How do you grip a protein surface where oily side chains lie right beside charged ones? Covering the oily groups is usually favorable, but a charge stripped of its water needs a partner in return. That is the problem posed by this site on an HD domain-containing protein from Candidatus Saccharibacteria, and our binder is a nanobody.

The target's sequence is: METREKALMFFLEARNWPGFSVSWEKHSRNVAKIAEAVAMAVNKYQEEYLKLPSEINVDEAYAAGLLHDIGRTLEENPGLRHPIIGYEFLKSVGLEIPAQISMTHTYYDYHKIDRTEFWEEIDEASTKFTQDYMQTAELTDIDLLIQLADNMGHNSGIMTVSDRFCEILSRHRIRSATDHVRALYNLKQYFDKKAGINIYELFRDEIIRTTMIEPNGIMRERQQITDETEEKL

The starting nanobody is: EVQLVESGGGLVQAGGSLRLSCAASGFVFSVHRFGWYRQAPGKQRVVVASISSGGSTDYANSVKGRFTISRDNAKNTVYLQMNSLKPEDTAVYYCARSFGPVSSLLLSWGQGTQVTVSS

This is the structural model for those sequences.
């Protein structure tokens, strides 16, 4: 509870920070929601069906999801530096698990995916720090869970990893797209096995609702206001 | 090891100029906000200038128009150009690194460099 309360405090404070956006807020709430629900499903399956101890601290998973992108709020337009910014901030306030996940959430399957194009977007010192960190990071199930949840959560709702990645491709060229898709499917299958279900069942109605809204920006006007004007939710 | 090392302080006559430097090492320079702070005898340490990771600057009213903060990411160095110095600018000047706009989250300080402005 203390970890969850502290994470919520900083999440709400970010509304006053230079990089705040409604998109960031909605995305981060969806990531936290996904992480919490999947963690609970994993623990339920482990305890009730496999007769094993709970594997995932639900409060830590929720907090890590809520704060994973907080580095985007601390500075305007940080781009691919946001993991480092979030890491340094979260370390400074004693949130060690969210701090690691700020670094790791972007870099699923780090050792197998060529991310040369990512390093072209940031300075050499940031690249070296990130590469050194990811080379030796000991990823936990919370790290993997936030990597998955980040690729299911969108500001418009909850998506399959396929729909989320296709939305990303509609806006960016990714030279290693095949490897990214394979890694995201493997991550999904990993948690399906740990939870003993297809985890999309946890979000069935929400995935259906989001699918009915065009994820790449073709919007039905009767329900959507721009992210900058949607403060009341 | 995290280090911030100030230099360039000294004794100068009123109306003169000094340029302070802060050499940084042991962390990713480009992602941090930096500030120059000063502490006059018997007073609290206060911010005089700050510079964001993106280069946006902010100044205390008492130094605006006279002082210029800058950064060189290639050299991992923060500068404070101080022009039109007044005796009231006499203080120990400190370089500090921090996150975003939250000054209470200062991570590191330098040792300080003395600036003395004589009449």
């Amino acid at each position: 509870m203390e970890t969850r309360e502290k994470a919520l405090m900083f999440f709400l404070e970010a509304r006053n920070w230079p990089g705040f956006s409604v998109s960031w807020e909605k995305h981060s709430r969806n990531v936290a929601k996904i992480a919490e629900a999947v963690a609970m499903a994993v623990n339920k399956y482990q305890e009730e069906y496999l007769k094993l101890p709970s594997e995932i601290n639900v409060d830590e998973a929720y907090a890590a999801g809520l704060l994973h992108d907080i580095g985007r709020t601390l500075e305007e337009n940080p781009g691919l530096r946001h993991p480092i910014i979030g890491y340094e901030f979260l370390k400074s306030v004693g949130l060690e698990i969210p701090a690691q996940i700020s670094m790791t959430h972007t870099y699923y399957d780090y050792h197998k995916i060529d991310r040369t194009e990512f390093w072209e977007e940031i300075d050499e010192a940031s690249t070296k720090f990130t590469q050194d960190y990811m080379q030796t990071a000991e990823l936990t199930d919370i790290d993997l869970l936030i990597q998955l949840a980040d690729n299911m959560g969108h500001n418009s709702g909850i998506m399959t990893v396929s729909d989320r990645f296709c939305e990303i491709l509609s806006r960016h060229r990714i030279r290693s797209a095949t490897d990214h898709v394979r890694a995201l499917y493997n991550l999904k299958q990993y948690f399906d096995k740990k939870a003993g279900i297809n985890i999309y069942e946890l979000f069935r109605d929400e995935i259906i609702r989001t699918t009915m809204i065009e994820p790449n920006g073709i919007m039905r006007e009767r329900q959507q206001i721009t992210d900058e004007t949607e403060e009341k939710l | 090891e995290v280090q911030l090392v100030e230099s360039g302080g000294g004794l100068v006559q009123a109306g003169g100029s000094l340029r302070l430097s802060c050499a940084a090492s042991g962390f990713v320079f480009s992602v941090h906000r930096f500030g120059w702070y000063r502490q006059a005898p018997g007073k609290q340490r206060v911010v005089v200038a700050s510079i964001s990771s993106g280069g946006s600057t902010d100044y205390a009213n008492s130094v605006k128009g006279r002082f210029t903060i800058s950064r060189d990411n290639a050299k991992n160095t923060v500068y404070l150009q101080m022009n039109s110095l007044k005796p009231e600018d006499t203080a120990v000047y400190y370089c500090a690194r921090s996150f975003g706009p939250v000054s209470s989250l200062l991570l590191s300080w330098g040792q300080g460099t003395q600036v003395t402005v004589s009449s």

Every structure and binding effect here is computed, not measured. Residues are numbered sequentially along each chain, with no antibody scheme. Each round makes replacements in the working design, the best nanobody so far, and is judged against it.

At the start, the binder's Val31 rests on the target's Ile84 and Ile85, and its Phe99 on the target's Glu88 and Phe89. Would Val31 to Tyr with Phe99 to Tyr be a gain or a loss for binding? A large predicted loss. No reliable pose emerges, so we can only infer that a bulky ring or an added hydroxyl fits poorly against these largely nonpolar neighbors.

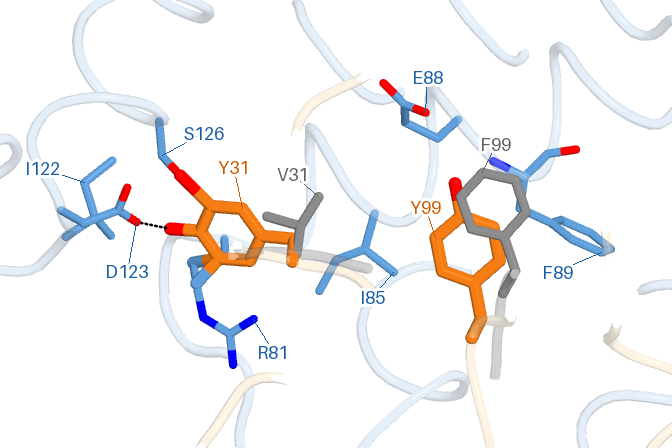
Val31 to Tyr and Phe99 to Tyr, with old side chains gray, new ones orange, and target residues, including Ile85, Glu88 and Phe89, blue. In every panel, a dashed line is a polar contact in that particular model; the discussion ignores those that don't recur across predictions.

In the binder's CDR3 loop, Leu105 lies against the target's Phe89 and Leu107 against its Ser92. Can you tell me what Leu105 to Val and Leu107 to Thr do to predicted affinity? They raise it, and this becomes the working design. Val105 still meets Phe89, but Thr107 has no lasting contact, and the binder's Ser30 and Val31 let go of the target's Ser126 and Ile84, respectively. The contacts do not explain the gain.

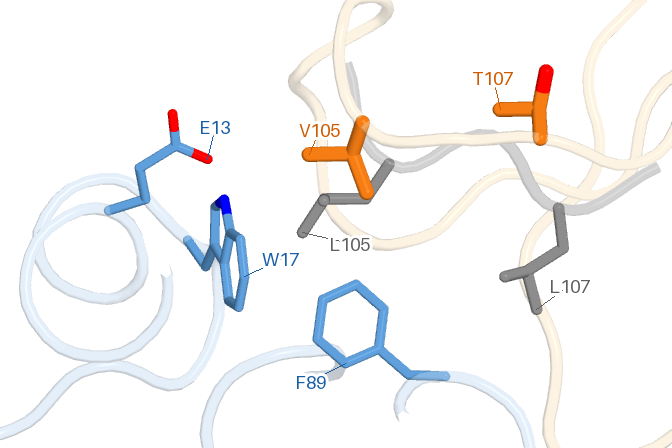
Leu105 to Val and Leu107 to Thr near target Glu13, Trp17 and Phe89, with the old binder laid onto the new pose.

Val28 sits against the target's Ile84, Ala125 and Phe129, Ser30 now hydrogen-bonds to its Asp123, and Val105 meets its Phe89. Do Val28 to Ala, Ser30 to His and Val105 to Trp undermine what the working design does well? Yes, severely, in the prediction. Ala28 contacts target Glu88 and Phe129, His30 reaches Ala125 and Ser126, and Trp105 moves onto target Phe10, Glu13 and Trp17. The binder's Arg33 also loses its salt bridge to target Glu75, so the new contacts may come at the price of better ones.

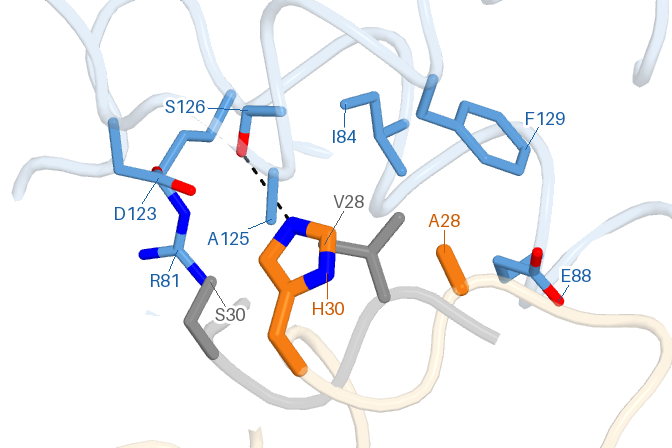
Val28 to Ala and Ser30 to His near target Ile84, Glu88, Ser126 and Phe129.

Ser53 hydrogen-bonds to the target's Glu75, while Val105 remains on its Phe89. Are Ser53 to Arg and Val105 to Leu expected to increase affinity? No, a decrease is expected. Arg53 bonds to the target's backbone at Glu76 and Asn77 but lies against its Arg81, and Leu105 finds no stable contact. Repulsion between the arginines may contribute.

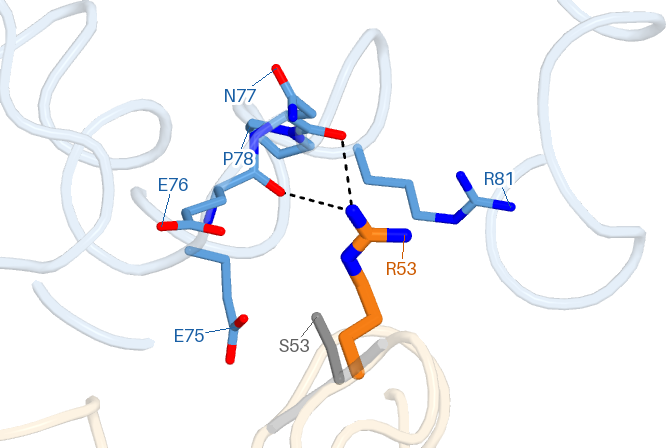
Ser53 to Arg near target Glu75, Glu76, Asn77 and Arg81.

Val28 still lies on the target's Ile84, Ala125 and Phe129, and Ser52 only grazes its Glu75. Would Val28 to Ile with Ser52 to Phe be a gain or a loss? A large computed loss, with no trustworthy placement of the binder. Both side chains grow, so crowding is a plausible cause.

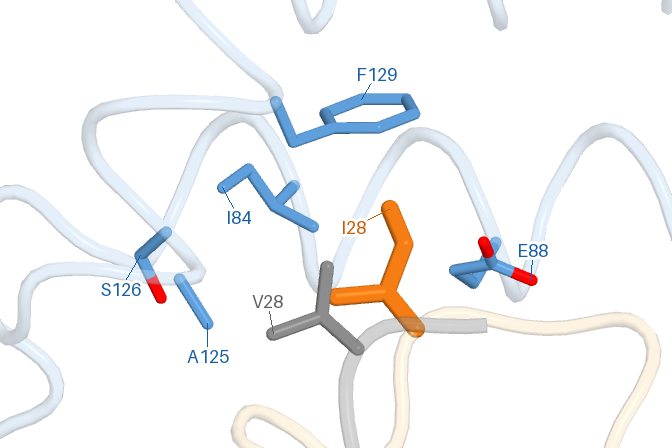
Val28 to Ile near target Ile84, Ala125 and Phe129.

His32 leans on the target's Glu88, Arg33 pairs with its Glu75, and Thr107 has no regular partner. What do His32 to Phe, Arg33 to Asn and Thr107 to Leu do to modelled affinity? They lower it sharply, and the pose is uncertain. Neutral asparagine cannot form a salt bridge, which may be part of the cost.

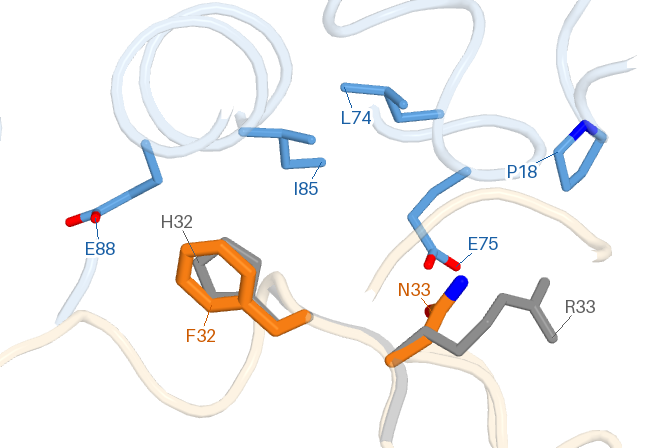
His32 to Phe and Arg33 to Asn, laid onto the earlier pose, near target Glu75 and Glu88.

Pro101 rests on the target's Trp17, while Val102 and Thr107 make no consistent contact. Do Pro101 to Leu, Val102 to Lys and Thr107 to Leu undermine the working design? No, they build on it with a large predicted gain, and all are carried forward. Leu107 regains target Ser92, Leu101 brushes target Pro18, and Lys102 holds nothing steadily. The pose shifts: the binder's Val28 gains a backbone hydrogen bond to target Glu88 and Val31 returns to Ile84, though Ser53 loses its bonds to Glu75. The benefit may lie in this reseating, and no single replacement can claim it.

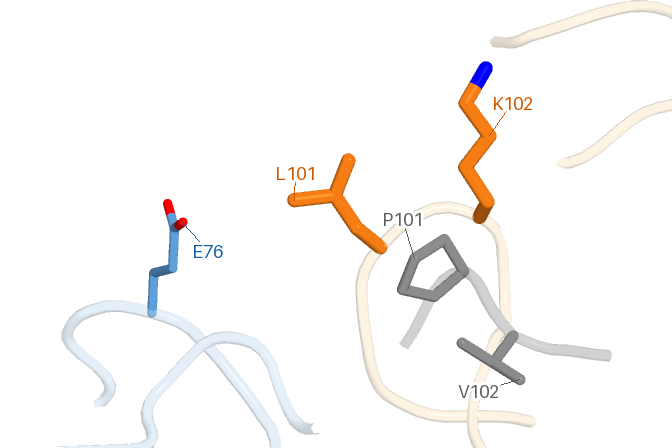
Pro101 to Leu and Val102 to Lys near target Glu76, with the old binder laid onto the new pose.

Ser30 now only skims the target's Asp123, Ala125 and Ser126, and Ser103 has no settled contact. Should we expect Ser30 to Arg and Ser103 to Gly to increase affinity? Yes, an increase is expected, and both join the working design. Arg30 forms a salt bridge with Asp123, which may outweigh its closeness to the target's positive Arg81. Gly103 gains no partner but could alter how the loop bends.

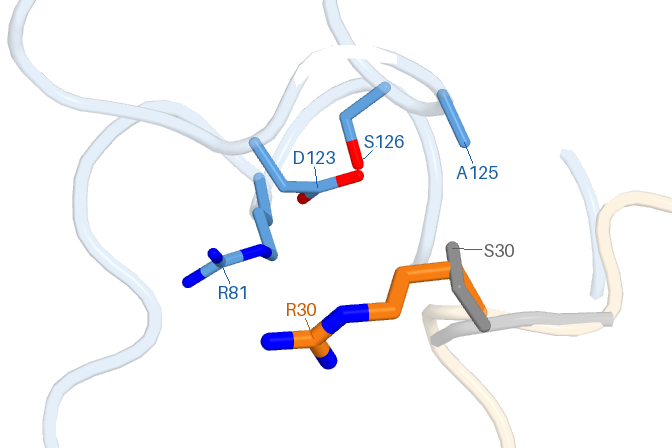
Ser30 to Arg near target Arg81 and Asp123.

Val28 nestles against the target's Ile84, Glu88 and Phe129, and Leu107 against its Ser92. Are Val28 to Thr and Leu107 to Ile a gain or a loss? A large predicted loss. Thr28 adds a hydrogen bond to Glu88 but leaves Phe129, Ile107 adds target Phe89, and the binder's Arg33 loses its salt bridge. Threonine has nearly valine's shape, but its hydroxyl may suit this oily patch less well.

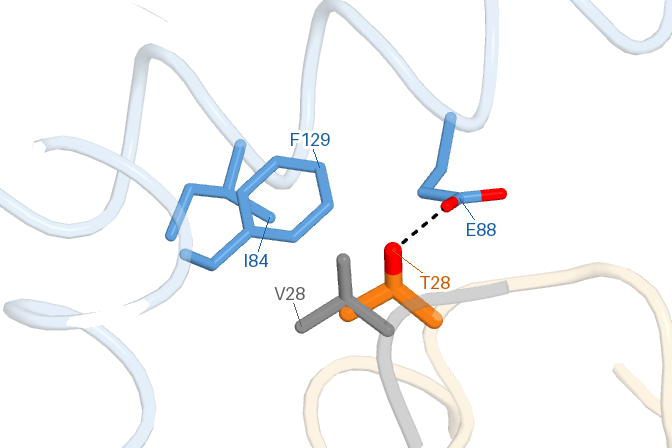
Val28 to Thr near target Ile84, Glu88 and Phe129.

With Val28 and Leu107 on those same partners and Arg30 paired with target Asp123, what do Val28 to Leu, Arg30 to Gln and Leu107 to Asn do to computed affinity? They lower it greatly. Leu28 reaches target Ala125 and Ser126 but loses Glu88, Gln30 keeps only a hydrogen bond to Asp123, and Asn107 hardly meets Ser92. The binder's Val31 and Phe99 slip off target Ile84 and Ile85, respectively, suggesting a loosened nonpolar core.

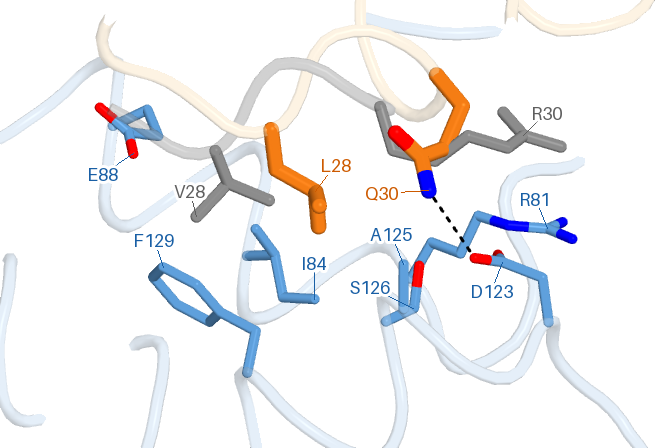
Val28 to Leu and Arg30 to Gln near target Ile84, Glu88, Asp123 and Phe129.

Phe99 now spans the target's Leu74, Glu75, Ile85, Glu88 and Phe89, with Val28 and Leu107 placed as before. Do Val28 to Ile, Phe99 to Tyr and Leu107 to Lys undermine that arrangement? Yes, predicted binding falls steeply, and no dependable pose remains. Ile28 and Tyr99 each appear in an earlier heavy loss, hinting at tight spaces, though neither is tested alone.

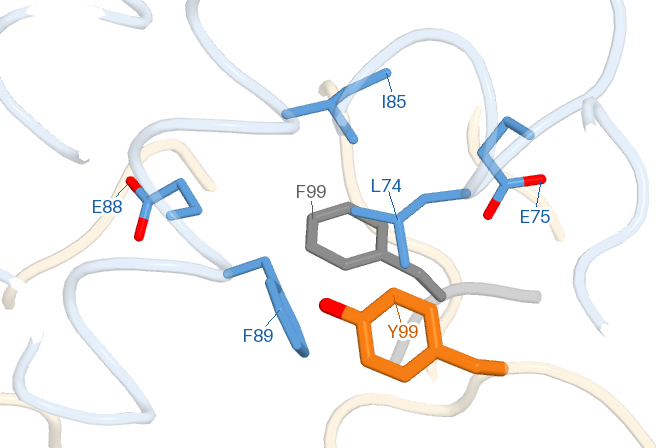
Phe99 to Tyr, laid onto the earlier pose, near target Leu74, Ile85 and Phe89.

Val31 touches the target's Arg81, Ile84 and Ile85, and Val105 its Trp17, Leu74 and Phe89. Are Val31 to Glu and Val105 to Pro expected to increase affinity? No, a large decrease is expected, with the pose unresolved. Burying a carboxylate against isoleucines is probably costly, and proline may distort CDR3.

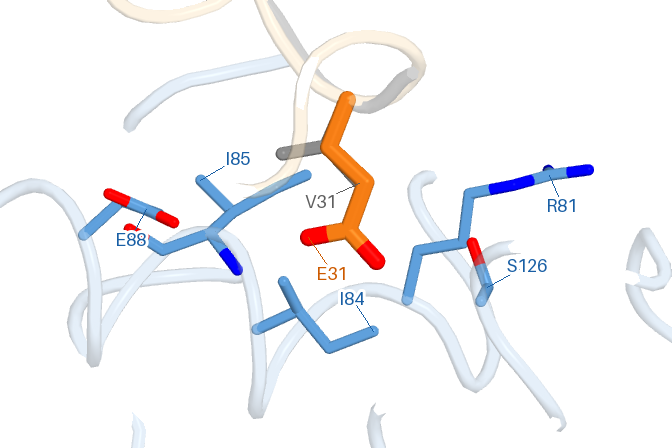
Val31 to Glu, laid onto the earlier pose, near target Arg81, Ile84 and Ile85.

Arg30 and Arg33 form salt bridges with the target's Asp123 and Glu75, respectively. Would Arg30 to Ser with Arg33 to His be a gain or a loss? Neither, as predicted binding is about the same, and the working design stays. Ser30 and His33 hydrogen-bond to those same acids, which suggests that a polar partner can serve without a full charge.

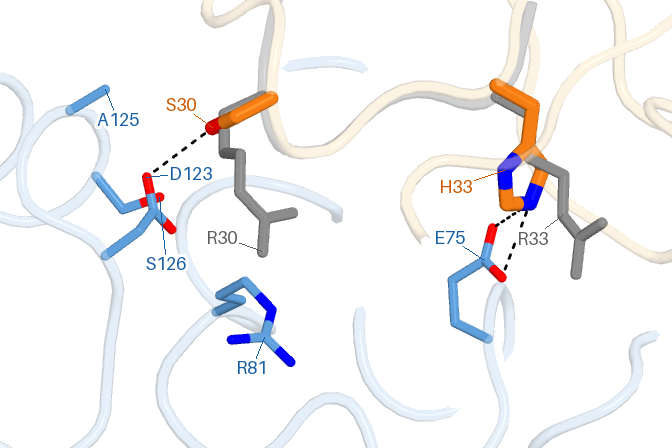
Arg30 to Ser and Arg33 to His near target Glu75, Arg81 and Asp123.

His32 lies on the target's Glu88, and Val105 among its Trp17, Leu74 and Phe89. Can you tell me what His32 to Phe and Val105 to Leu do to predicted affinity? They lower it. Phe32 still meets Glu88, but Leu105 keeps only Trp17, so the longer side chain may fit less snugly.

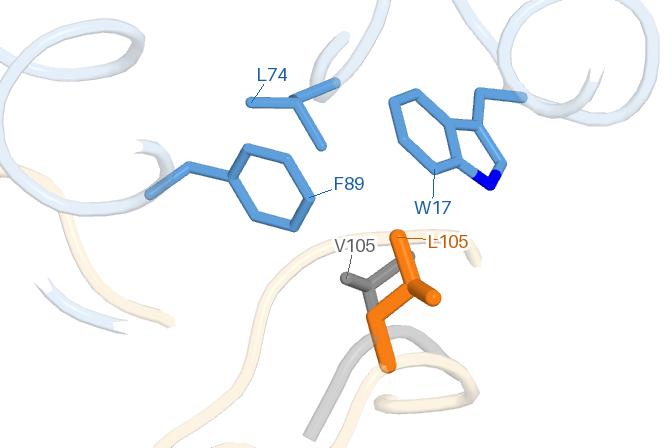
Val105 to Leu near target Trp17, Leu74 and Phe89.

Phe27 just brushes the target's Glu88, Arg30 pairs with its Asp123, and Val105 holds that same nonpolar cluster. Do Phe27 to Tyr, Arg30 to Glu and Val105 to Tyr undermine the working design? Yes, heavily, by prediction, and the binder cannot be placed with confidence. Glu30 may repel Asp123, and tyrosine may be too large for valine's place.

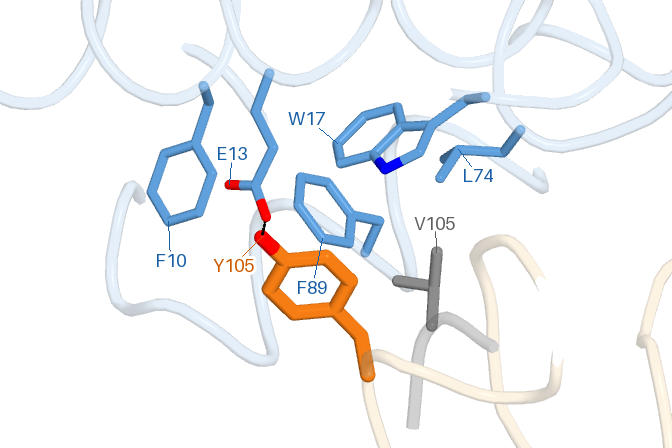
Val105 to Tyr near target Phe10, Trp17, Leu74 and Phe89.

Phe27 grazes the target's Glu88, His32 rests on it, and Arg33 bridges to target Glu75. Should Phe27 to Thr, His32 to Asn and Arg33 to Tyr increase affinity? No, a large decrease is expected. Without a credible pose the cause is unclear, although so much change could reshape the CDR1 loop.

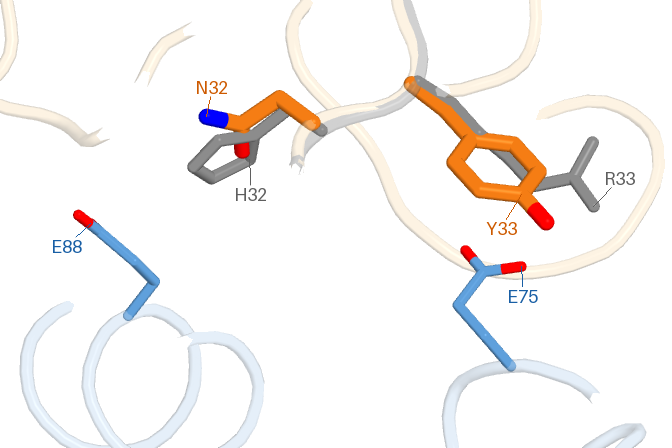
Arg33 to Tyr and His32 to Asn, laid onto the earlier pose, near target Glu75 and Glu88.

Gly100 hydrogen-bonds through its backbone to the target's Leu74 and Glu75, while Arg30 holds target Asp123. Would Arg30 to Asp with Gly100 to Lys be a gain or a loss? A large modelled loss, with no convincing pose. Asp30 would probably set acid against acid, and a side chain at position 100 may block the backbone's close approach.

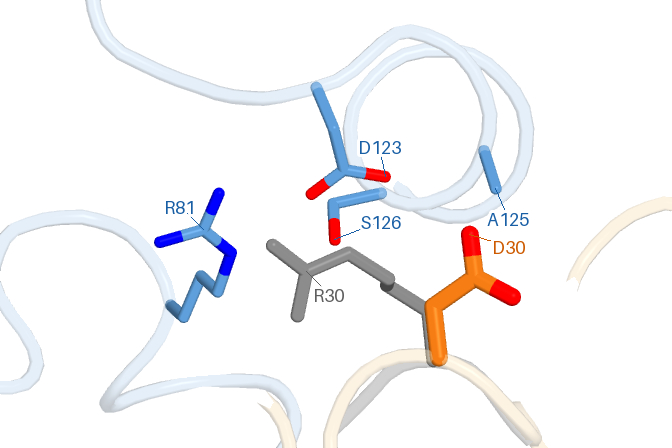
Arg30 to Asp, laid onto the earlier pose, near target Arg81 and Asp123.

The best design overall comes from the eighth round and is predicted to bind far better than the start, with a confidently modelled interface. It carries Ser30 to Arg, Pro101 to Leu, Val102 to Lys, Ser103 to Gly and Leu105 to Val, with Leu107 restored.

Its sequence is: EVQLVESGGGLVQAGGSLRLSCAASGFVFRVHRFGWYRQAPGKQRVVVASISSGGSTDYANSVKGRFTISRDNAKNTVYLQMNSLKPEDTAVYYCARSFGLKGSVLLSWGQGTQVTVSS

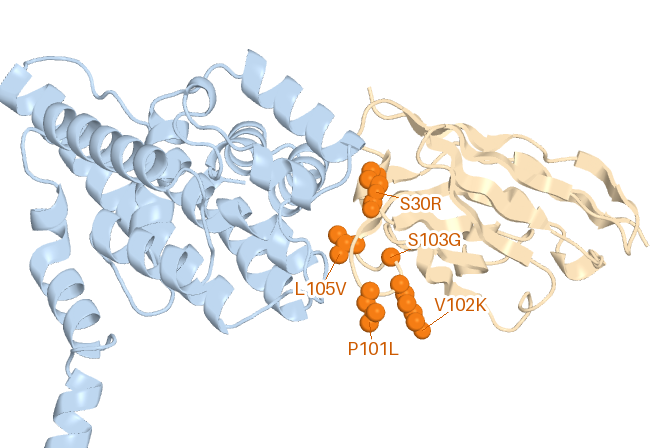
The whole final complex, with the target pale blue, the binder pale orange, and side chains that differ from the start as orange spheres.

So what does this target want? Every round changes several residues, so each preference is an inference. The predictions favor compact nonpolar side chains on the binder: Val28 on the target's Ile84 and Phe129, Val31 on its Ile84 and Ile85, and Val105 among its Trp17, Leu74 and Phe89. They also favor keeping the broad aromatic contact of Phe99, the backbone bonds of Gly100, and Leu107 on target Ser92, in a CDR3 that carries Leu101, Lys102 and Gly103.

Around that core, they favor positive or hydrogen-bonding partners for the target's acids: binder position 30 for Asp123, position 33 for Glu75, and the never-varied Arg97, alongside His32, for Glu88. They argue against acids at binder positions 30 and 31, arginine at 53 beside the target's Arg81, tyrosine at 99, and extra bulk in place of the valines at 28, 31 and 105.